Binder design against a Catonella GNAT family acetyltransferase

The target was a GNAT family acetyltransferase from Catonella.

Target sequence: MRIETKRFIIRKMKESDAEALFAMFSDAETMRFIEPVFTFEKTKKFIKEAGLCEEPLVWALEEKKTGRVIGQIIFHKYDDKRYEIGWIINKAYWHLGIADEVTKALIDFANENNINGLIIECAGAQEITKHIAKKNGFNMISEGGLSIFEKFCN

Starting minibinder sequence: MSLMEKMVEYIRNLIKNANLDELKDLDGEERRRYFLEKIKEVKEDDDDDDDDDELEEKLMIGYFFFKIMLKIAIQKKKKQ

This is the structural model for those sequences.
């Protein structure tokens, strides 16, 4: 999978992405609502297991202008008909409309590839994530400590 | 070894020892409830007085790693 947006490329991970992803995964504020911070060794193992497997679950978000990896994108099959999407973005790049830009590109990709639906799962406290989901036409289908959003595509 | 590294090893062991046939059929809310129950068995008891929202936020740490690792394990089982 290779998806271009105005400012970014969503692409398969490489082992050389480990340093940029470690910078994100080791930051407590970035990982606050997601999971415990990673060591460098866990980051390398995660890339191999989830990003370099035959059916990758996670992808690199590369900035075109600099060639830097500035995020991780979640994109994988959720069930027989739906795919899950999500993002973790380097804190230095927050509040620049990146999550919205990526979400729009993933929706376009789903429409072009006959994917019937998209799922976003987030912690109930992730208000910015919820806002982006609603803005892009997702509907909340479950609420609580975990919020689950769904959009029908095509 | 940090608390977070212990959490990661716990999650890997939880999936390693789990009945994947039972877990693969859970919907998102059922899967979340399963994870929270397993984490509560390990987490500190002195948080029992906390606000339900604050407790749930603390317990959701690691859920998304659990979800990814579980999907990887299910994929590997299907390929056998």
């Amino acid at each position: 999978m290779r998806i271009e947006t105005k400012r970014f490329i969503i692409r398969k991970m490489k082992e050389s992405d480990a340093e940029a992803l470690f910078a994100m995964f080791s930051d407590a504020e970035t990982m606050r609502f997601i999971e415990p911070v990673f060591t460098f060794e866990k980051t390398k193992k995660f890339i191999k297991e989830a990003g370099l497997c035959e059916e990758p679950l996670v992808w690199a978000l590369e900035e075109k202008k600099t060639g830097r990896v500035i995020g991780q994108i979640i994109f994988h099959k959720y069930d027989d008909k739906r795919y899950e999407i999500g993002w973790i973005i380097n804190k230095a790049y927050w509040h620049l409309g990146i999550a919205d830009e990526v979400t729009k590109a993933l929706i376009d990709f789903a429409n072009e590839n006959n994917i019937n639906g998209l799922i976003i799962e987030c912690a109930g406290a992730q208000e910015i994530t919820k806002h982006i989901a609603k803005k892009n036409g997702f509907n909340m289908i479950s609420e609580g400590g975990l919020s689950i959003f769904e959009k029908f595509c095509n | 070894m940090s608390l977070m590294e212990k959490m990661v090893e716990y999650i890997r062991n939880l999936i390693k020892n789990a009945n994947l046939d039972e877990l693969k059929d859970l919907d998102g809310e059922e899967r979340r409830r399963y994870f929270l129950e397993k984490i509560k068995e390990v987490k500190e008891d002195d948080d029992d007085d906390d606000d339900d929202d604050e407790l749930e936020e603390k317990l959701m740490i690691g859920y998304f790693f659990f979800k990814i690792m579980l999907k990887i394990a299910i994929q590997k089982k299907k390929k056998q």

Nothing was measured experimentally; all structures and binding effects are computational predictions.

Round 1 combined p.Arg31His, p.Tyr63Arg and p.Ile72Met, and the variant was inferior by the score to its parent, the starting design. Binder Arg31 in helix 3 had formed a salt bridge with target Glu121. In helix 4, Tyr63 had rested on target Leu146, and Ile72 on target Glu49, Ala50 and Leu57. The variant could not be placed reliably, so its contacts were unknown and no single edit could be blamed.

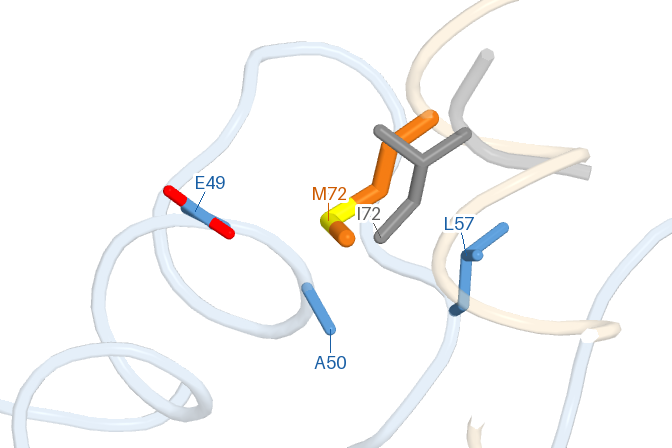
The p.Ile72Met edit, with the old side chain in gray, the new in orange and target Glu49, Ala50 and Leu57 in blue. In every panel, a dashed line is a polar contact in that particular model; only those that persist from model to model count as bonds in the text.

Round 2 tried p.Arg32Met, p.Glu57Val and p.Phe65Ile, with a negative predicted effect. Binder Arg32 had lain against target Leu146, Glu57 had grazed target Phe33, and Phe65 had met target Glu35 and Lys42. Removing charges and an aromatic ring together left no dependable model of the complex.

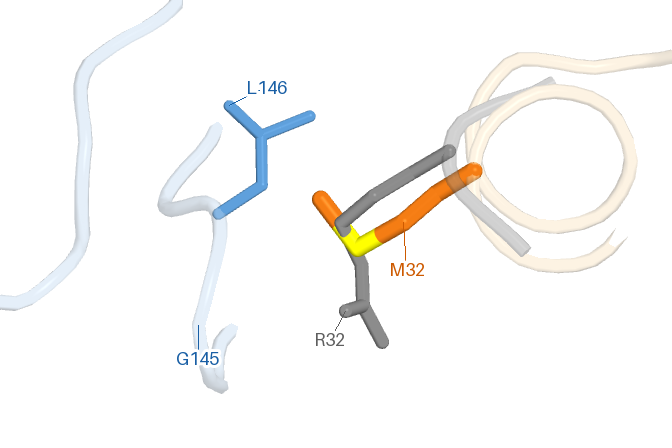
The p.Arg32Met edit near target Gly145 and Leu146, with the variant overlaid on the parent's pose.

In round 3, p.Gly28Pro was predicted to stabilize the complex. The glycine, in binder helix 3, had only brushed the target, whereas proline settled against target Tyr78 and Asp79. Its ring adds nonpolar surface and restricts the backbone, and either may have helped. Elsewhere, binder Lys76 reached target Glu49 and Arg12 left the like-charged target Lys45, although Met4 and Phe65 lost some packing. This design became the parent.

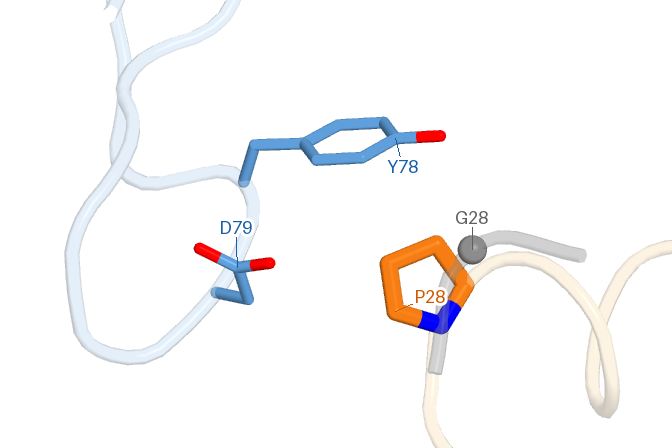
The p.Gly28Pro edit beside target Tyr78 and Asp79, with the old binder overlaid on the new pose.

Round 4 made p.Pro28Glu, which was predicted to bind far more weakly. No reliable pose emerged. The edit removed the ring that lay on target Tyr78 and probably brought a negative charge close to target Asp79.

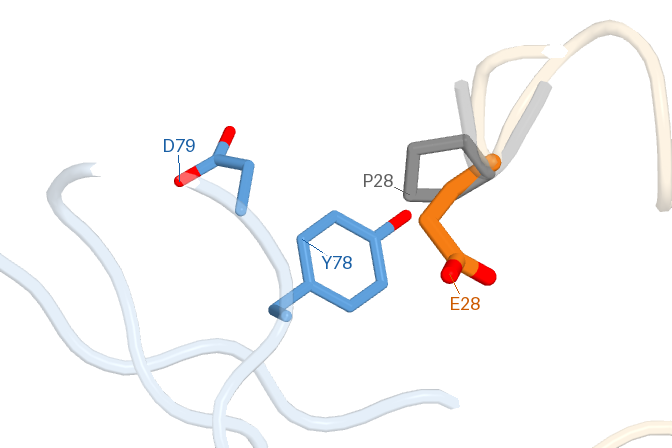
The p.Pro28Glu edit with target Tyr78 and Asp79.

Round 5 introduced p.Arg12Glu, p.Glu56Ile and p.Ile61Gln, and the result was far inferior by the score. In the parent, Arg12 of helix 1 sat near the like-charged target Lys42, while Glu56 and Ile61 of helix 4 touched target Gly145 and Phe33, respectively. Reversing the charge at position 12 might have removed a repulsion, but the variant's placement was too uncertain to tell what any edit did.

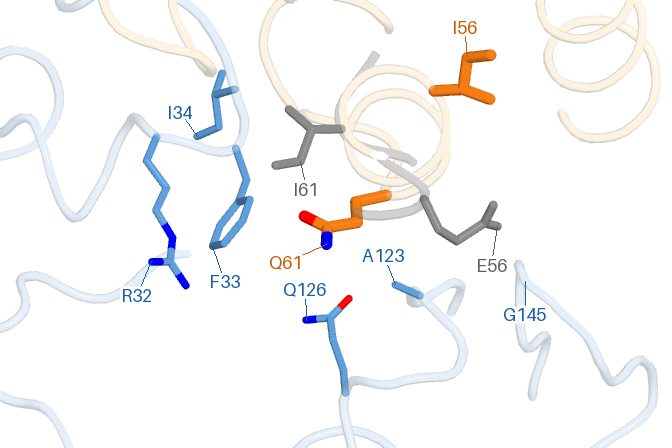
The p.Ile61Gln and p.Glu56Ile edits near target Arg32, Phe33, Ile34 and Gly145, with the variant overlaid on the parent's pose.

The edit in round 6, p.Lys67Tyr, was predicted to destabilize the complex severely. Binder Lys67 in helix 4 had formed salt bridges with Glu84 and Glu121 on the target's strands. Tyrosine is bulky and neutral and cannot balance that acidic pair, which probably explains why no credible pose was found.

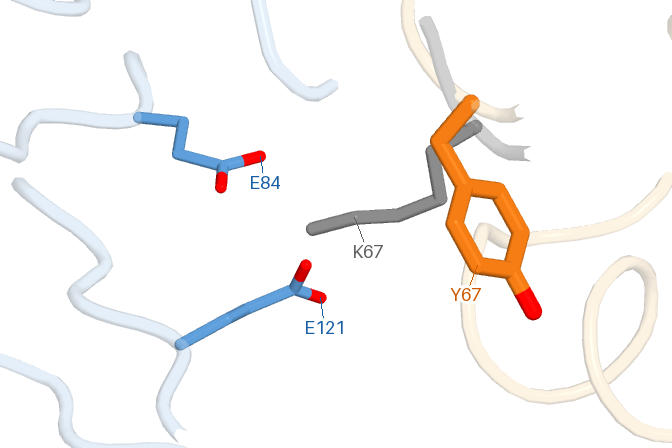
The p.Lys67Tyr edit with target Glu84 and Glu121.

Round 7 tested p.Ile61Gln alone, and the predicted effect was strongly positive. Isoleucine had simply leaned on target Phe33. Glutamine hydrogen-bonded to the backbone of target Met31, Arg32 and Glu35 and fitted against Arg32, Glu35 and Pro36. Its amide can both donate and accept hydrogen bonds, which seems to suit the exposed backbone where this target helix runs into a loop. Binder Met4, Phe64 and Ile68 also gained packing on target Pro36, Ile34 and Phe46, respectively. The edit was kept, and the loss in round 5 now appeared to involve one or both of its companions.

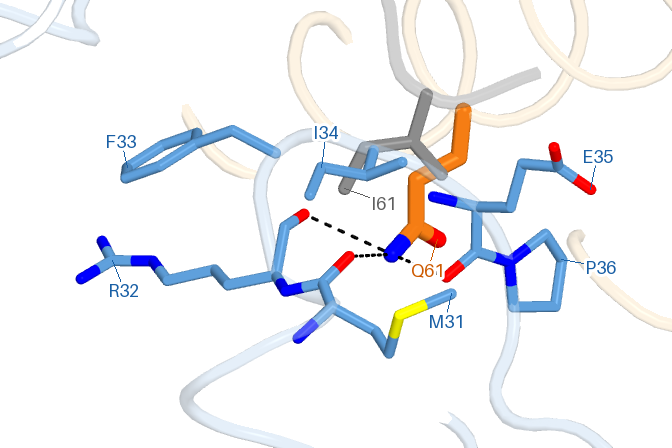
The p.Ile61Gln edit with target residues Met31 through Pro36.

Round 8 tried p.Met4Leu, which was about equal by the score. Leucine in binder helix 1 covered target Pro36 as methionine had, and binder Val8 joined it there, so either nonpolar side chain seemed adequate. The parent was retained.

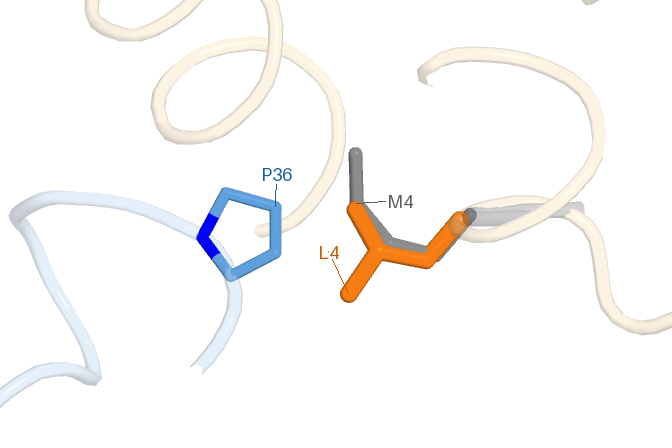
The p.Met4Leu edit beside target Pro36.

With p.Tyr63Lys, p.Phe65Trp and p.Ile68Val, the round 9 variant was predicted to bind much more weakly. Binder Tyr63 had hydrogen-bonded to target Glu121 while resting on Leu146, Phe65 had skimmed target Glu35 and Lys42, and Ile68 had covered target Phe46 and Leu57. The variant had no trustworthy pose. Loss of the tyrosine, crowding by tryptophan and the shorter reach of valine were all possible causes.

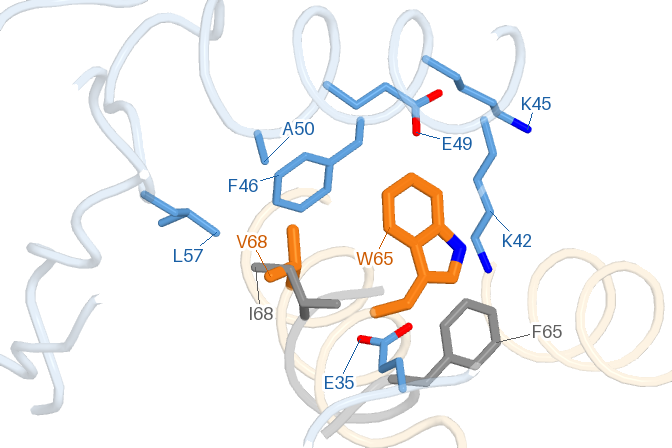
The p.Phe65Trp and p.Ile68Val edits with target residues including Glu35, Lys42, Phe46 and Leu57.

Round 10 paired p.Ile68Met with p.Lys71Leu, and tighter binding was predicted. Binder Met68 kept isoleucine's partners, target Phe46 and Leu57, and its longer, flexible chain may have fitted that hydrophobic patch better. Leu71 stayed on target Leu57 and His76 but gave up lysine's hydrogen bond to the backbone of target Lys77. Binder Phe65 came to rest on target Glu35, and Gln75 shifted from target Leu57 to Glu55. Both edits were carried forward, their separate contributions unknown.

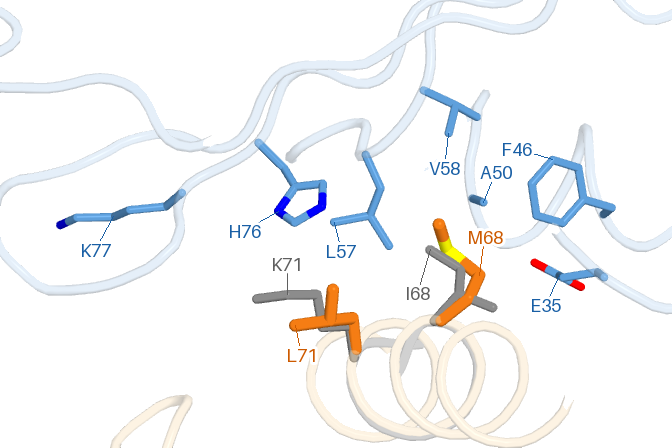
The p.Ile68Met and p.Lys71Leu edits with target residues including Phe46, Leu57, His76 and Lys77.

Round 11 brought together p.Pro28Asn, p.Glu57Asp and p.Met60Thr, for a strongly negative predicted effect. Binder Pro28 had lain on target Tyr78, Glu57 on target Arg32 and Phe33 with a salt bridge to the arginine, and Met60 across target Ala123, Gly145 and Leu146. The replacements were shorter or more polar and may have failed to cover those surfaces, but the model was too uncertain to show it.

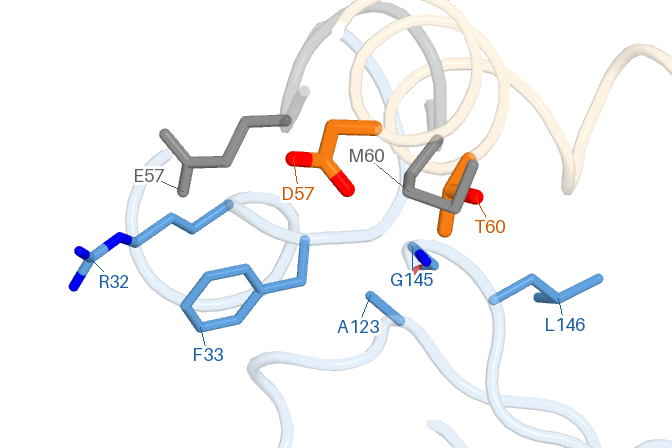
The p.Met60Thr and p.Glu57Asp edits with target Arg32, Phe33, Ala123, Gly145 and Leu146.

In round 12, p.Lys16Glu, p.Glu57Leu and p.Leu71Lys left predicted binding essentially unchanged. Binder position 16 had no stable contact either way. Binder Leu57 still lay on target Arg32 and Phe33 without the salt bridge, and Lys71 recovered its hydrogen bond to the backbone of target Lys77. This hinted that Met68 had mattered more in round 10, although these edits could have offset one another. The parent stayed.

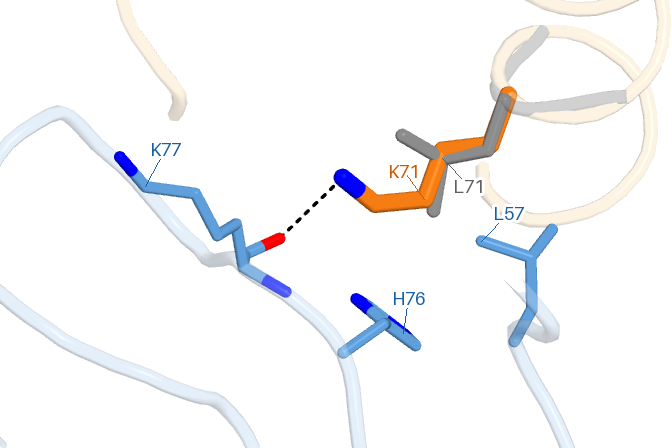
The p.Leu71Lys edit with target Leu57, His76 and Lys77.

Round 13 consisted of p.Arg32Ile, p.Glu57Ser and p.Gln61Tyr, which together were predicted to destabilize the complex greatly. Binder Arg32 had by now acquired a hydrogen bond to target Tyr78 and a salt bridge to target Glu121. The edits removed that arginine, the acid facing the target's own Arg32, and the amide that held the target backbone. Losing so many polar links plausibly explains the lack of a well-defined pose.

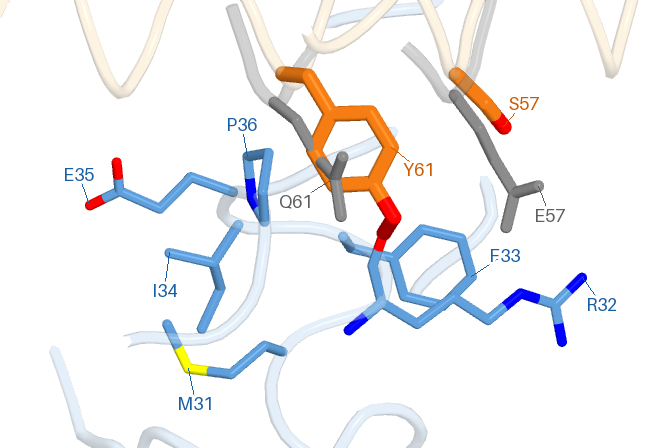
The p.Gln61Tyr and p.Glu57Ser edits with target residues Met31 through Pro36.

For round 14, p.Asp48Glu and p.Gln75Asn had a roughly neutral predicted effect and were not kept. Position 48, in a binder loop, made no lasting contact. Binder Asn75 preserved the hydrogen bond to the backbone of target Glu55 but lost glutamine's packing on target Cys53 and Glu55, suggesting that this packing mattered little.

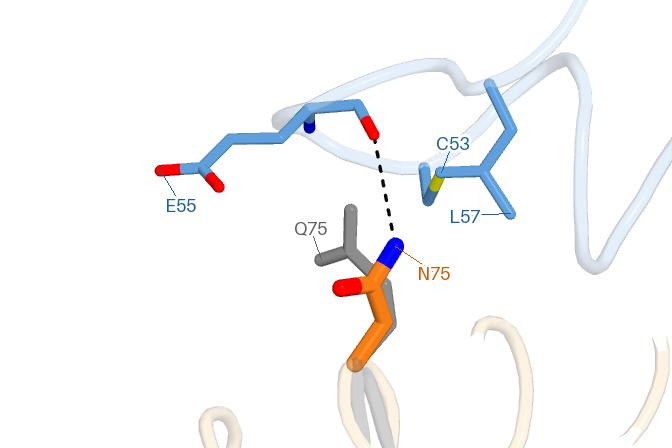
The p.Gln75Asn edit with target Cys53, Glu55 and Leu57.

Round 15 applied p.Pro28Phe, p.Glu56Asn and p.Phe65His, and the variant was inferior by the score. Binder Phe28 still touched target Tyr78, and His65 added a hydrogen bond to target Glu35. However, Asn56 no longer reached target Gly145, and binder Arg32 lost its hydrogen bond to target Tyr78, perhaps disturbed by the larger ring at position 28. The new bond apparently did not make up for the losses.

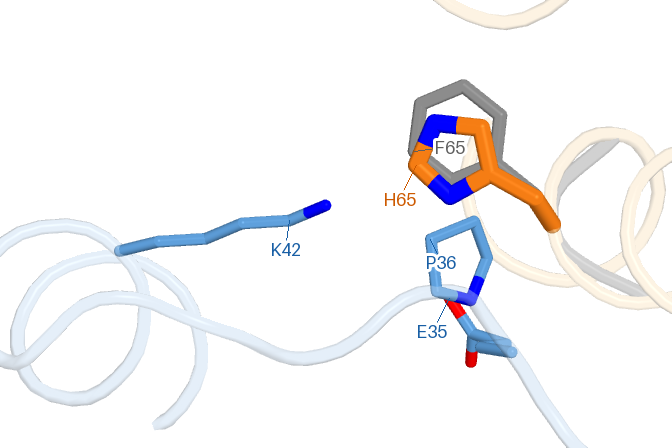
The p.Phe65His edit with target Glu35, Pro36 and Lys42.

Round 16 repeated p.Met4Leu on the current parent, with no appreciable change in predicted binding. Leucine again took methionine's place on target Pro36, while binder Gln61 slipped off that proline at no evident cost. Methionine was retained.

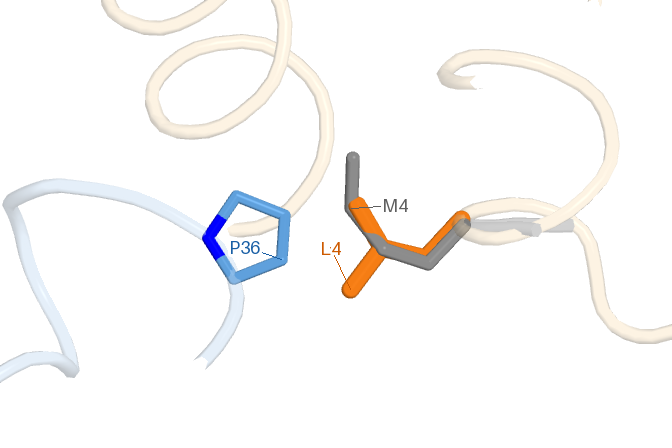
The p.Met4Leu edit next to target Pro36.

The round 17 edits, p.Glu57Pro, p.Gln61Arg and p.Leu71Ile, gave a design predicted to bind far more weakly. Binder Pro57 lost touch with target Arg32 and Phe33, and proline may also have distorted helix 4. Arg61 only grazed the target loop, without glutamine's backbone hydrogen bonds, and Ile71 kept target Leu57 but not His76. Binder Met60 also left target Ala123 and Gly145. Gains elsewhere, including a salt bridge from binder Arg12 to target Glu49, did not compensate.

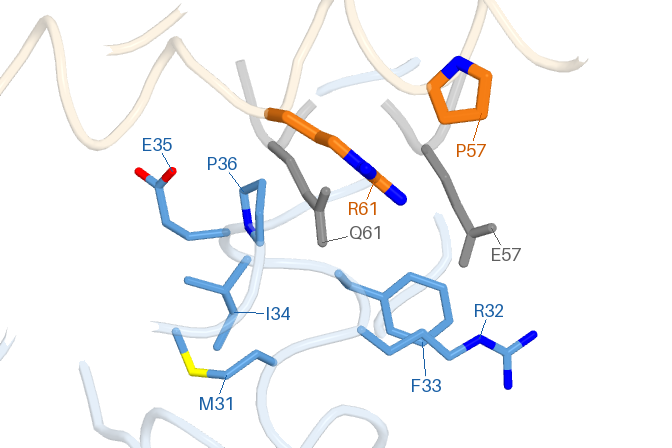
The p.Gln61Arg and p.Glu57Pro edits with target residues Met31 through Pro36.

Round 18 made the single edit p.Gln61Glu, and the predicted effect was negative. Glutamate touched only target Phe33, and the backbone hydrogen bonds disappeared. It has nearly glutamine's shape, but its carboxylate cannot donate to backbone carbonyls, so the amide's chemistry probably mattered more than its size.

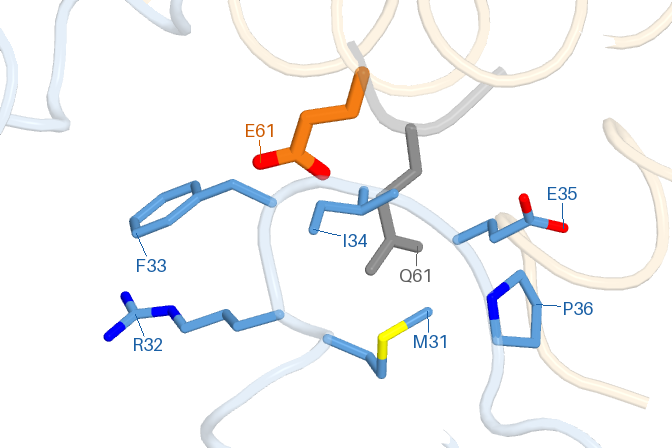
The p.Gln61Glu edit with target residues Met31 through Pro36.

Round 19 combined p.Leu36Phe, p.Asp51Ser and p.Gly62Ala, and the variant was superior by the score. These binder positions, in helix 3, a loop and helix 4, had no persistent target contact before or after. Binder Arg32 moved from target Leu146 to Ile148, but the contacts did not explain the gain. Alanine favors helices more than glycine does, so a steadier binder fold was one possibility. All three edits were kept.

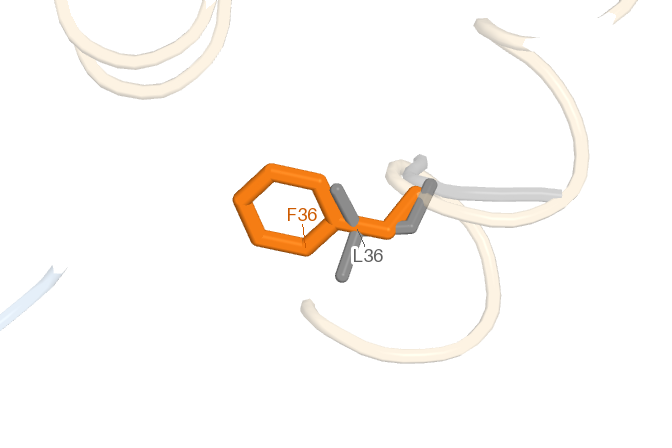
The p.Leu36Phe edit, with no target residue close enough to be drawn.

The round 19 design was the best overall, far superior to the start by the score, and its interface was predicted with confidence. It carried p.Gly28Pro, p.Leu36Phe, p.Asp51Ser, p.Ile61Gln, p.Gly62Ala, p.Ile68Met and p.Lys71Leu.

Final sequence: MSLMEKMVEYIRNLIKNANLDELKDLDPEERRRYFFEKIKEVKEDDDDDDSDDELEEKLMQAYFFFKMMLLIAIQKKKKQ

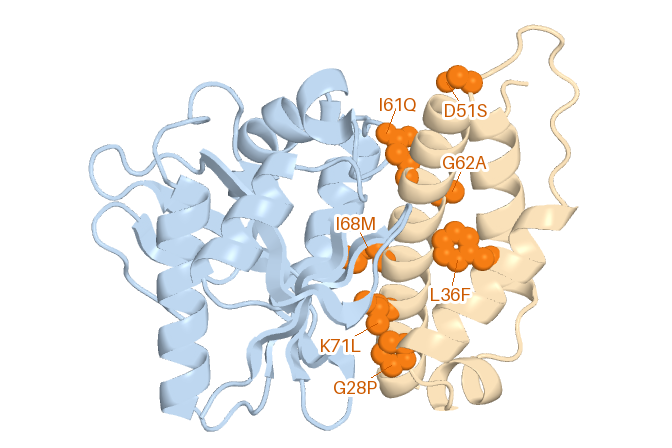
The final complex, with the target in pale blue, the binder in pale orange and side chains that differ from the start as orange spheres.

The predictions favor a binder that lays helix 4 along this target, supported by helix 3. The clearest preferences, each from single edits, are a neutral glutamine at binder position 61 for the backbone around target Met31 and Arg32, a positive lysine at 67 for target Glu84 and Glu121, and a compact proline at 28 against target Tyr78.

Less directly, they favor hydrophobic side chains at binder positions 60 and 64 near target Leu146, at 68 over target Phe46 and Leu57, and at 72 by target Ala50, with binder Arg32 and Tyr63 giving target Glu121 further polar partners. There appears to be latitude for methionine or leucine at binder position 4, glutamate or leucine at 57, leucine or lysine at 71, and glutamine or asparagine at 75. The predictions argue against glutamate at 28 or 61 and against trading the charge at 67 for an aromatic ring. Shortening side chains at 60 or 68, placing proline at 57, and replacing Arg32 or Tyr63 also look risky, though these were only tried alongside other edits.